# Side-chain changes in a minibinder against beta-galactosidase subunit beta

The starting design was an 87-residue minibinder that laid two helices against beta-galactosidase subunit beta from Enterococcus.

Target sequence: MIYDTFENVQKYLGIHPNLDRAIAFIQQTDLKQLPLGVTEIEGQEVYVNIMEANLNPADAIQFEYHKKYVDIQFDLIGEEQVAIGFIEKSETNHYEEKSDFGTIECEKEIIVPLGENRFIICFTEEKHKPGIQSDQHHFVKKGVIKVRTKP

Starting binder sequence: SKEEKERIRRFFQALFAIIIELIMKTDDKEQRRELKKLFFELRVLEGYFIRKLPFDDEDDDDEEEEELEEIFKELFELAKELIKAVQ

Here is the predicted structure of the unmutated complex.
Amino acid sequence: MIYDTFENVQKYLGIHPNLDRAIAFIQQTDLKQLPLGVTEIEGQEVYVNIMEANLNPADAIQFEYHKKYVDIQFDLIGEEQVAIGFIEKSETNHYEEKSDFGTIECEKEIIVPLGENRFIICFTEEKHKPGIQSDQHHFVKKGVIKVRTKP
Amino acid sequence: SKEEKERIRRFFQALFAIIIELIMKTDDKEQRRELKKLFFELRVLEGYFIRKLPFDDEDDDDEEEEELEEIFKELFELAKELIKAVQ
Repeated sequence: MIYDTFENVQKYLGIHPNLDRAIAFIQQTDLKQLPLGVTEIEGQEVYVNIMEANLNPADAIQFEYHKKYVDIQFDLIGEEQVAIGFIEKSETNHYEEKSDFGTIECEKEIIVPLGENRFIICFTEEKHKPGIQSDQHHFVKKGVIKVRTKP
Repeated sequence: SKEEKERIRRFFQALFAIIIELIMKTDDKEQRRELKKLFFELRVLEGYFIRKLPFDDEDDDDEEEEELEEIFKELFELAKELIKAVQ
């Protein structure tokens, strides 16, 4: 898991070819000008989804994870909180392969703010809970770049 | 169509908001578990919608209309399951 500012995004080149494509796109594009919905960067291998979302209390939502795609998450307007999950309760696991989407409960967590100048990269299997509200922020415009690293 | 895609997005947002509110309000562990399962199923369906129906201005082909109809049917089934879970 990588949590950093966009100024430093080039430091993460060389991990995977599709991640390099996503980083190049970030460096070449004003992300705030992207339309709502999906923009393909490299077909289904690399794409970005721009959305508007209500934020939720942390205890109302679940930790999620992916097995095929890496997430690069960032906020365009507002500031969501993201929890990083540890010590999974394996009996609570649910995973749907066609959507590459799983949920699980975690016993421990670290919470970090995103906001407009930061990103978080969640690699495959890393448990994360985005979309958490704070006292000052109940809504975001955000983006998620999906980066396929597994067949 | 573009309008149908927007209606689907609003339907997702409404169901998410209702499910979250109910999860926060219920004292029943079994009902909370059922609501979390519905939330999971809704997230799965949203993922399908996002990946299968790319957002563009032209969306009149027969395959897209069939996919939109299928998504509406699945949303309707989830809404019915939600109503059943709170009774």

All structures and binding outcomes described here were computational estimates, and none was measured.

On the binder's first helix, I20, I23 and M24 rested on a target patch formed by N56, P57, D59 and A60. The second helix supplied the remaining contacts. Its K36 lay against target Q62, F40 sat among target H94, Y95, F101, G102 and T103, and R43 formed a salt bridge with target E64. Farther along, binder V44 met target E96, I50 met target N49, R51 hydrogen-bonded to the backbone of target K98 and S99, and F55 touched target G37.

## K to F at position 36

Changing K to F at position 36 was predicted to impair binding severely. The binder's lysine had rested against target Q62, and a rigid, nonpolar ring may have suited that polar neighbor poorly. The variant could not be placed reliably on the target, so its contacts were unknown. The starting design was kept.

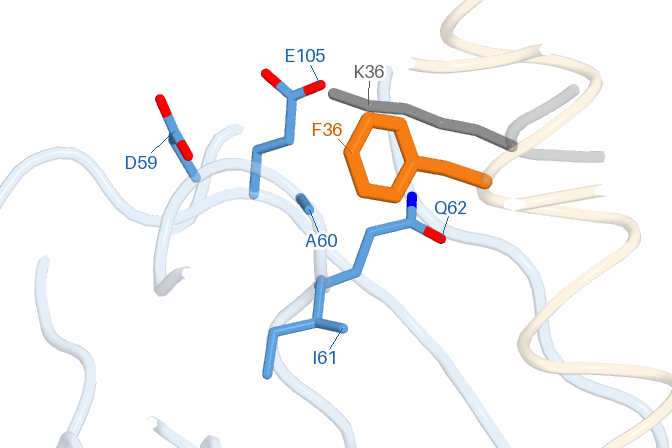
K to F at position 36, overlaid on the earlier pose near target A60, Q62 and E105, with the old side chain gray, the new one orange and target residues blue. Here and below, any dashes link polar atoms that lie close in one sampled model; a bond that most other predictions lack is treated as absent in the text.

## G to S at position 47 and Y to R at position 48

Together, G to S at position 47 and Y to R at position 48 gave a better predicted binder. Neither original residue had a steady target contact. The new serine grazed target S99, the arginine found no lasting partner, and binder I20 lost contact with target A60.

These contacts explained little. Replacing a flexible glycine may have steadied the second helix, but neither change was tested alone. Both were carried forward.

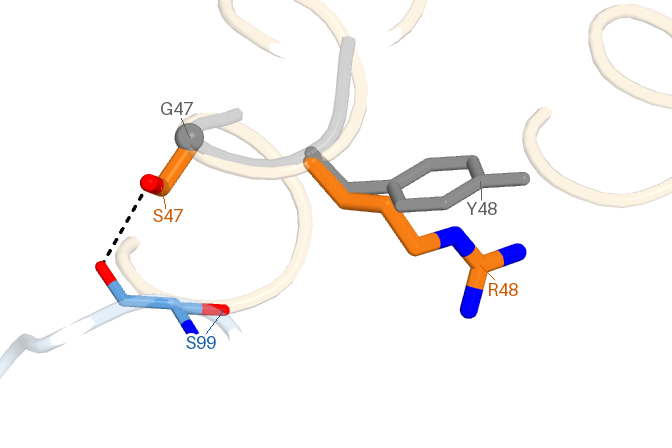
G to S at position 47 and Y to R at position 48, with target S99.

## V to A at position 44

Trimming V to A at position 44 was predicted to boost binding. Valine had touched target E96 and made a backbone hydrogen bond to target S99, whereas alanine lay against target E96 and F101. Elsewhere, binder I50 gained contact with target N49, and binder R48 met target K98 despite their like charges. The smaller side chain probably let the helix settle closer, and this variant became the best design so far.

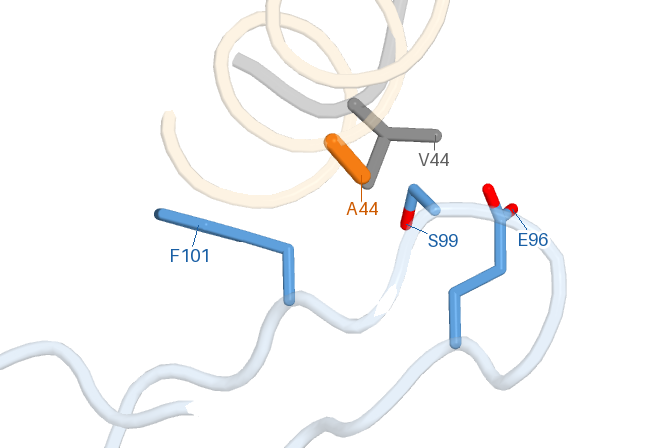
V to A at position 44, with target E96, S99 and F101.

## K to R at position 2

Swapping K to R at position 2 was predicted to be harmless but brought no gain. At this site near the start of the first helix, neither residue engaged the target consistently. The change was not kept.

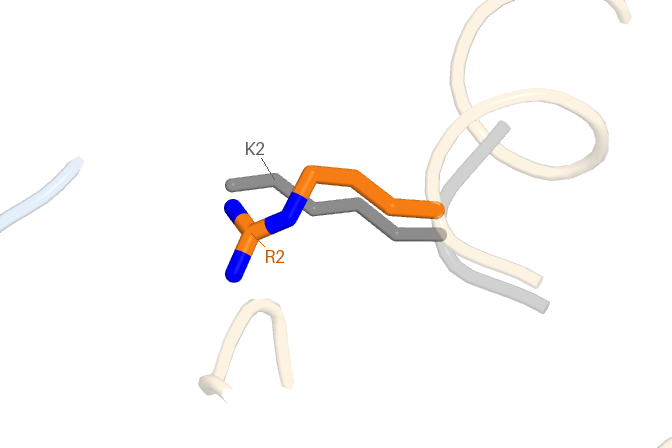
K to R at position 2, with no target residue close enough to draw.

## R to Q at position 48

With R to Q at position 48, predicted binding stayed about the same. Glutamine preserved the contacts with target K98 and S99, removed the like-charge pairing and added a hydrogen bond to target E96. Such a bond may gain little when it replaces bonds to water. The binder retained R48.

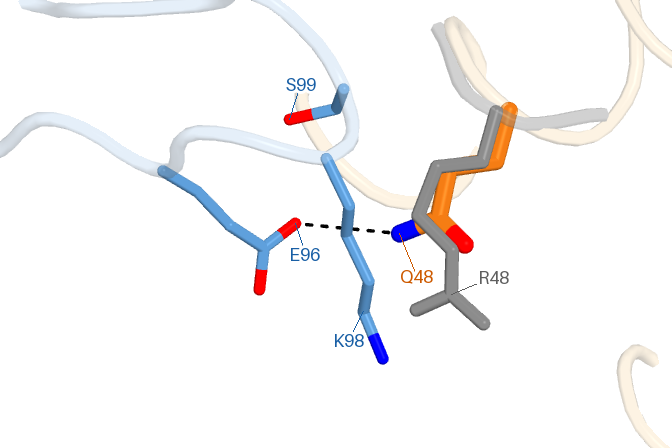
R to Q at position 48, with target E96, K98 and S99.

## F to E at position 40

The variant with F to E at position 40 was expected to be a far weaker binder. Phenylalanine had nestled among the target's H94, Y95, F101, G102 and T103, and with glutamate no dependable bound arrangement emerged. Losing a large ring and bringing a charge into this aromatic patch were both likely costs. F40 stayed in the binder.

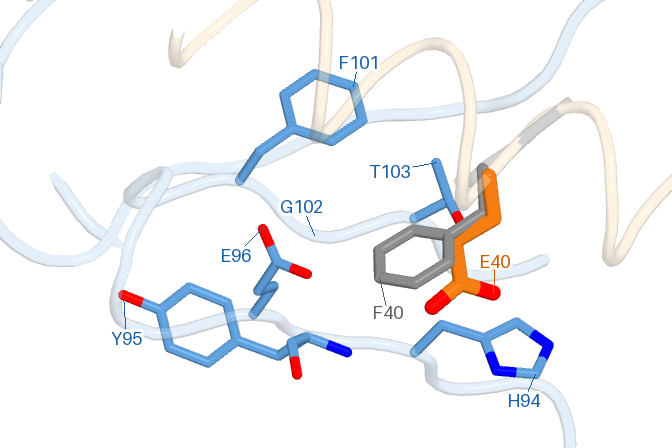
F to E at position 40, overlaid on the earlier pose among target H94, Y95, F101, G102 and T103.

## I to V at position 50 and L to I at position 53

Pairing I to V at position 50 with L to I at position 53 made little difference to predicted binding. Valine still reached target N49, while binder I53 lacked the leucine's faint contact with target V38. Exact side-chain shape seemed unimportant here, and neither change was adopted.

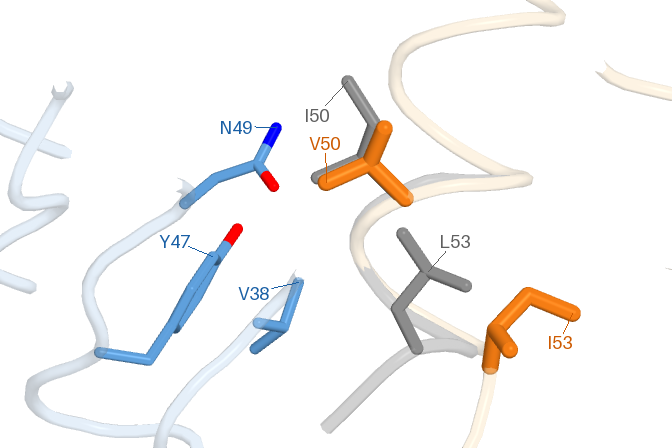
I to V at position 50 and L to I at position 53, with target V38, Y47 and N49.

## K to V at position 37 and L to M at position 53

The combination of K to V at position 37 and L to M at position 53 was predicted to be neutral. Lysine had leaned on target H94, which valine only brushed, and methionine lost the leucine's light touch on target V38. Both contacts appeared dispensable, but the best design so far stood unchanged.

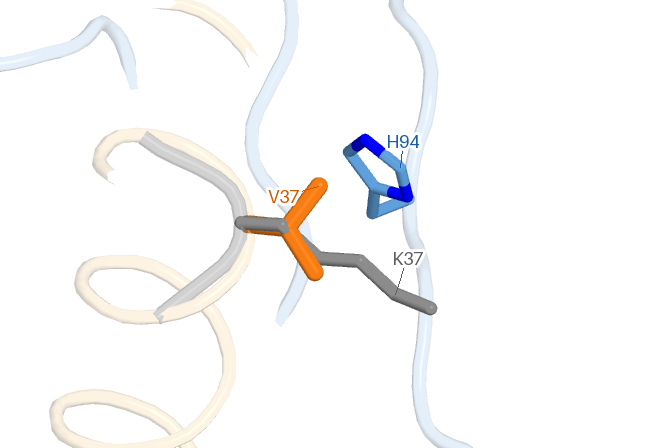
K to V at position 37, with target H94.

## I to V at position 23 and R to Y at position 43

A much poorer predicted binder resulted from I to V at position 23 with R to Y at position 43. Binder I23 had only skimmed target D59 and A60, whereas binder R43 had paired with target E64 and lain against target F101. The variant's placement was too uncertain to show new contacts. Because tyrosine cannot supply the positive charge, the lost salt bridge was the likelier cause, though the changes were not separated. Both were discarded.

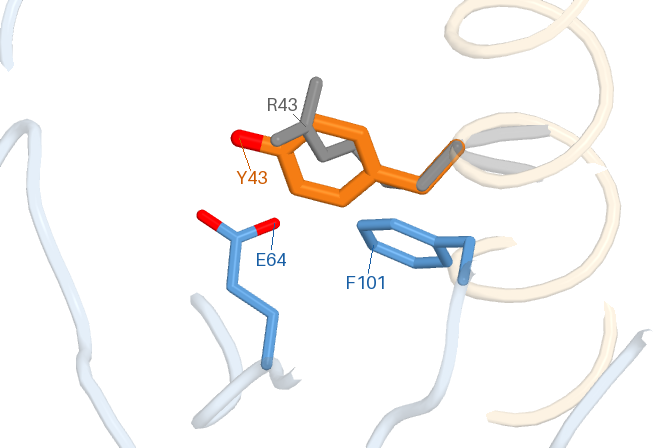
R to Y at position 43, overlaid on the earlier pose beside target E64 and F101.

## R to K at position 51

Changing R to K at position 51 left predicted binding essentially level. Arginine had hydrogen-bonded to the backbone of target K98, while lysine lightly touched target Q44, Y47 and Y69. Binder F55 gained a contact with target P35 and a backbone-to-backbone hydrogen bond with target V38, perhaps offsetting the loss. Arginine was retained.

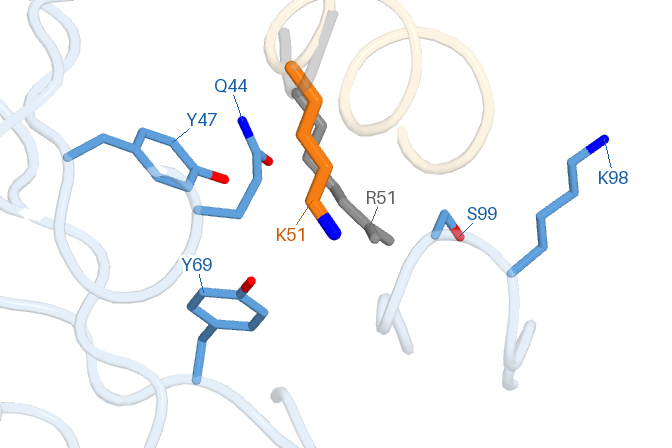
R to K at position 51, with target Q44, Y47, Y69 and K98.

## P to A at position 54 and F to E at position 55

Introducing P to A at position 54 and F to E at position 55 was predicted to improve binding. Proline had contacted target E40 and Q44, and phenylalanine had scarcely reached target E40. Now alanine sat against target Y47 and glutamate against target Q44, while the backbone of binder A44 gained a hydrogen bond to target S99.

Alanine generally suits a helix better than proline, and glutamate tolerates exposure better than phenylalanine, so either could have contributed. Both entered the best design so far.

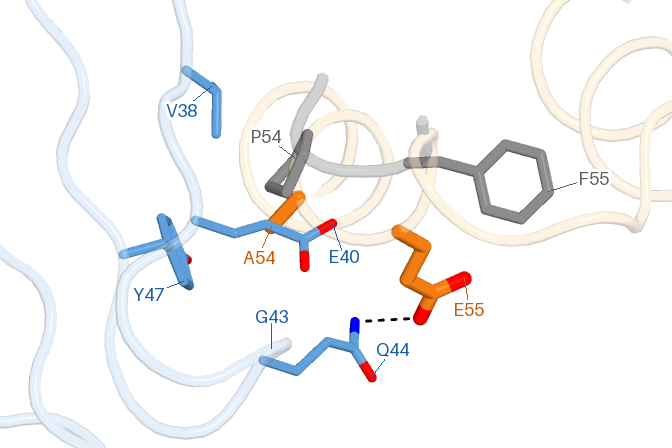
P to A at position 54 and F to E at position 55, with target E40, Q44 and Y47.

## F to Q at position 39

The change from F to Q at position 39 was predicted to be helpful. The ring had rested on target I61 and Q62, whereas glutamine hydrogen-bonded to target Q62 and the backbone of target A60. An amide can both donate and accept hydrogen bonds, which probably suited this polar edge.

The gain came even though binder K36 lost a salt bridge to target E105, and binder K37 and F40 lost contacts with target H94 and E96, respectively. Glutamine was carried forward.

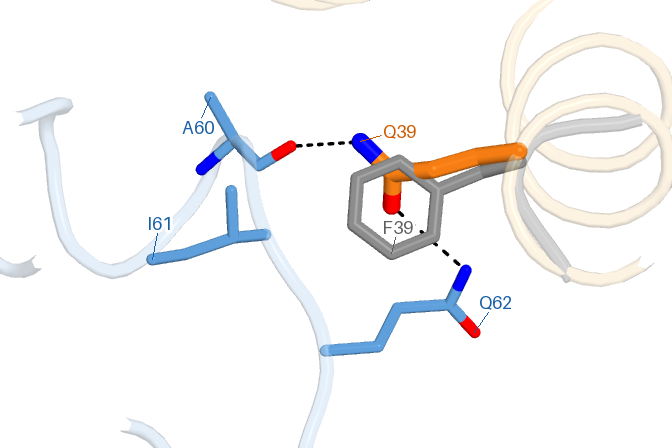
F to Q at position 39, with target A60, I61 and Q62.

## K to R at position 2 and K to F at position 36

Combining K to R at position 2 with K to F at position 36 was predicted to diminish binding sharply. Position 2 remained clear of the target. Binder F36 touched target A60 and Q62 but lacked the hydrogen bond from the lysine's backbone to Q62. Binder A44 and E55 also lost their hydrogen bonds to target S99 and Q44. The earlier single changes pointed to position 36 as the cause, and the pair was dropped.

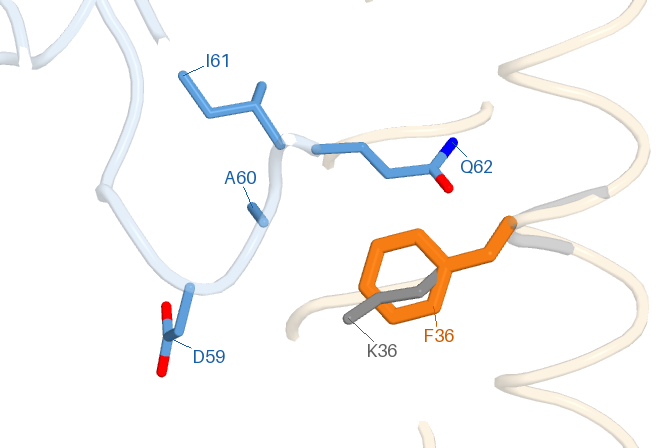
K to F at position 36, with target D59, A60, I61 and Q62.

## K to F at position 36, on its own

Made alone on the best design so far, K to F at position 36 again gave a far poorer predicted binder. The ring met target A60 and Q62, and this position's backbone hydrogen bond to Q62 disappeared. So did the hydrogen bonds from binder Q39 and E55 to target Q62 and Q44, and binder R51's contact with target Y69.

Binder M24 gained contact with target D59, and binder F40's backbone bonded to target Q62, evidently without compensating. The ring appeared to disturb the seating of the whole helix, and lysine stayed.

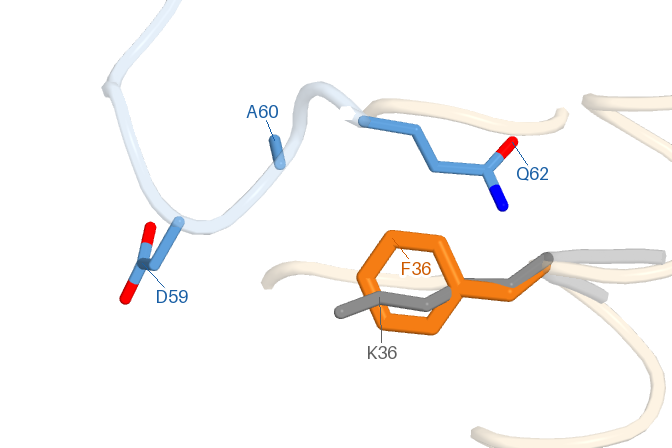
K to F at position 36, with target D59, A60 and Q62.

## S to T at position 47

Exchanging S to T at position 47 had no clear effect on predicted binding. Serine had touched target S99 and hydrogen-bonded to its backbone, while threonine only grazed target S99 and F101. That bond therefore seemed inessential, although serine was kept.

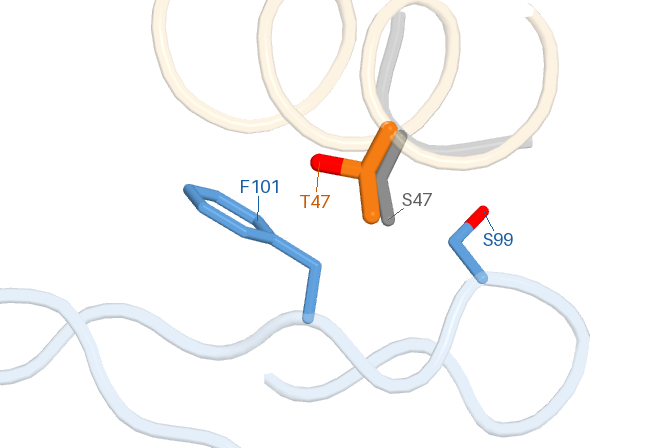
S to T at position 47, with target S99 and F101.

## K to R at position 2 and I to T at position 50

The variant carrying K to R at position 2 and I to T at position 50 was expected to bind about as well as the best design so far. Position 2 again had no steady partner, threonine took over the contact with target N49, and binder A54 gained one with target Q44. Position 50 apparently tolerated some polarity. Neither change was kept.

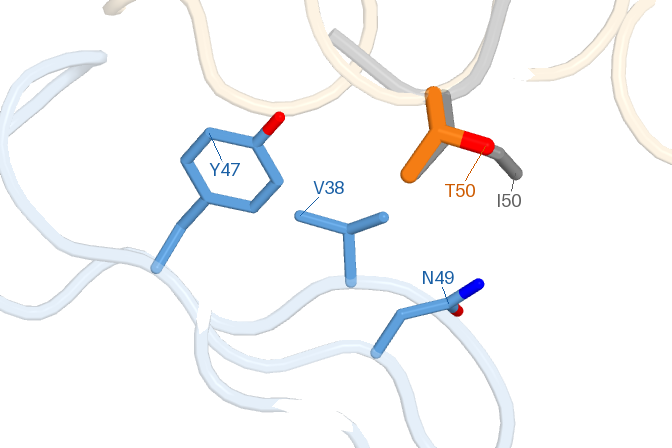
I to T at position 50, with target V38, Y47 and N49.

## The resulting design and what the target favored

The best design overall carried G to S at position 47, Y to R at position 48, V to A at position 44, P to A at position 54, F to E at position 55 and F to Q at position 39. It was expected to be a much stronger binder than the starting design, and its interface was predicted with confidence.

Final binder sequence: SKEEKERIRRFFQALFAIIIELIMKTDDKEQRRELKKLQFELRALESRFIRKLAEDDEDDDDEEEEELEEIFKELFELAKELIKAVQ

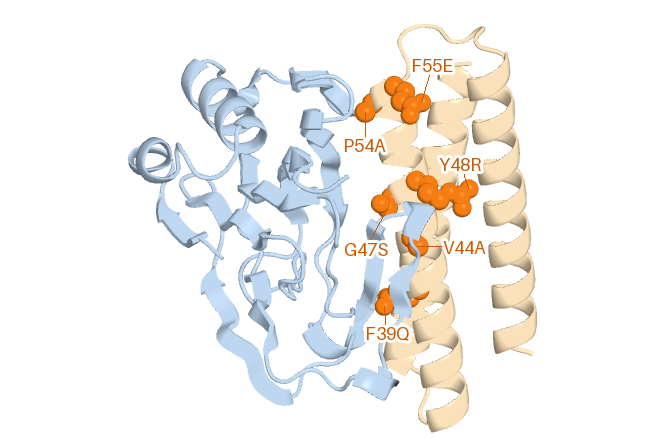
The whole final complex, with the target pale blue, the binder pale orange and side chains that differ from the start as orange spheres.

The predictions favored an interface carried by the binder's second helix, with the first helix's I20, I23 and M24 resting alongside. At its center were an aromatic F40 in the patch around target Y95 and F101, and a flexible K36 and hydrogen-bonding Q39 beside target Q62. A small residue was preferred at position 44, and probably a positive charge at position 43, facing target E64.

Binder S47 with R48, and A54 with E55, were favored as pairs. Positions 2, 37, 47, 48, 50, 51 and 53 tolerated the alternatives tried in the neutral variants. The predictions argued against phenylalanine at position 36, glutamate at position 40 and, less certainly, tyrosine in place of the salt-bridging arginine at position 43.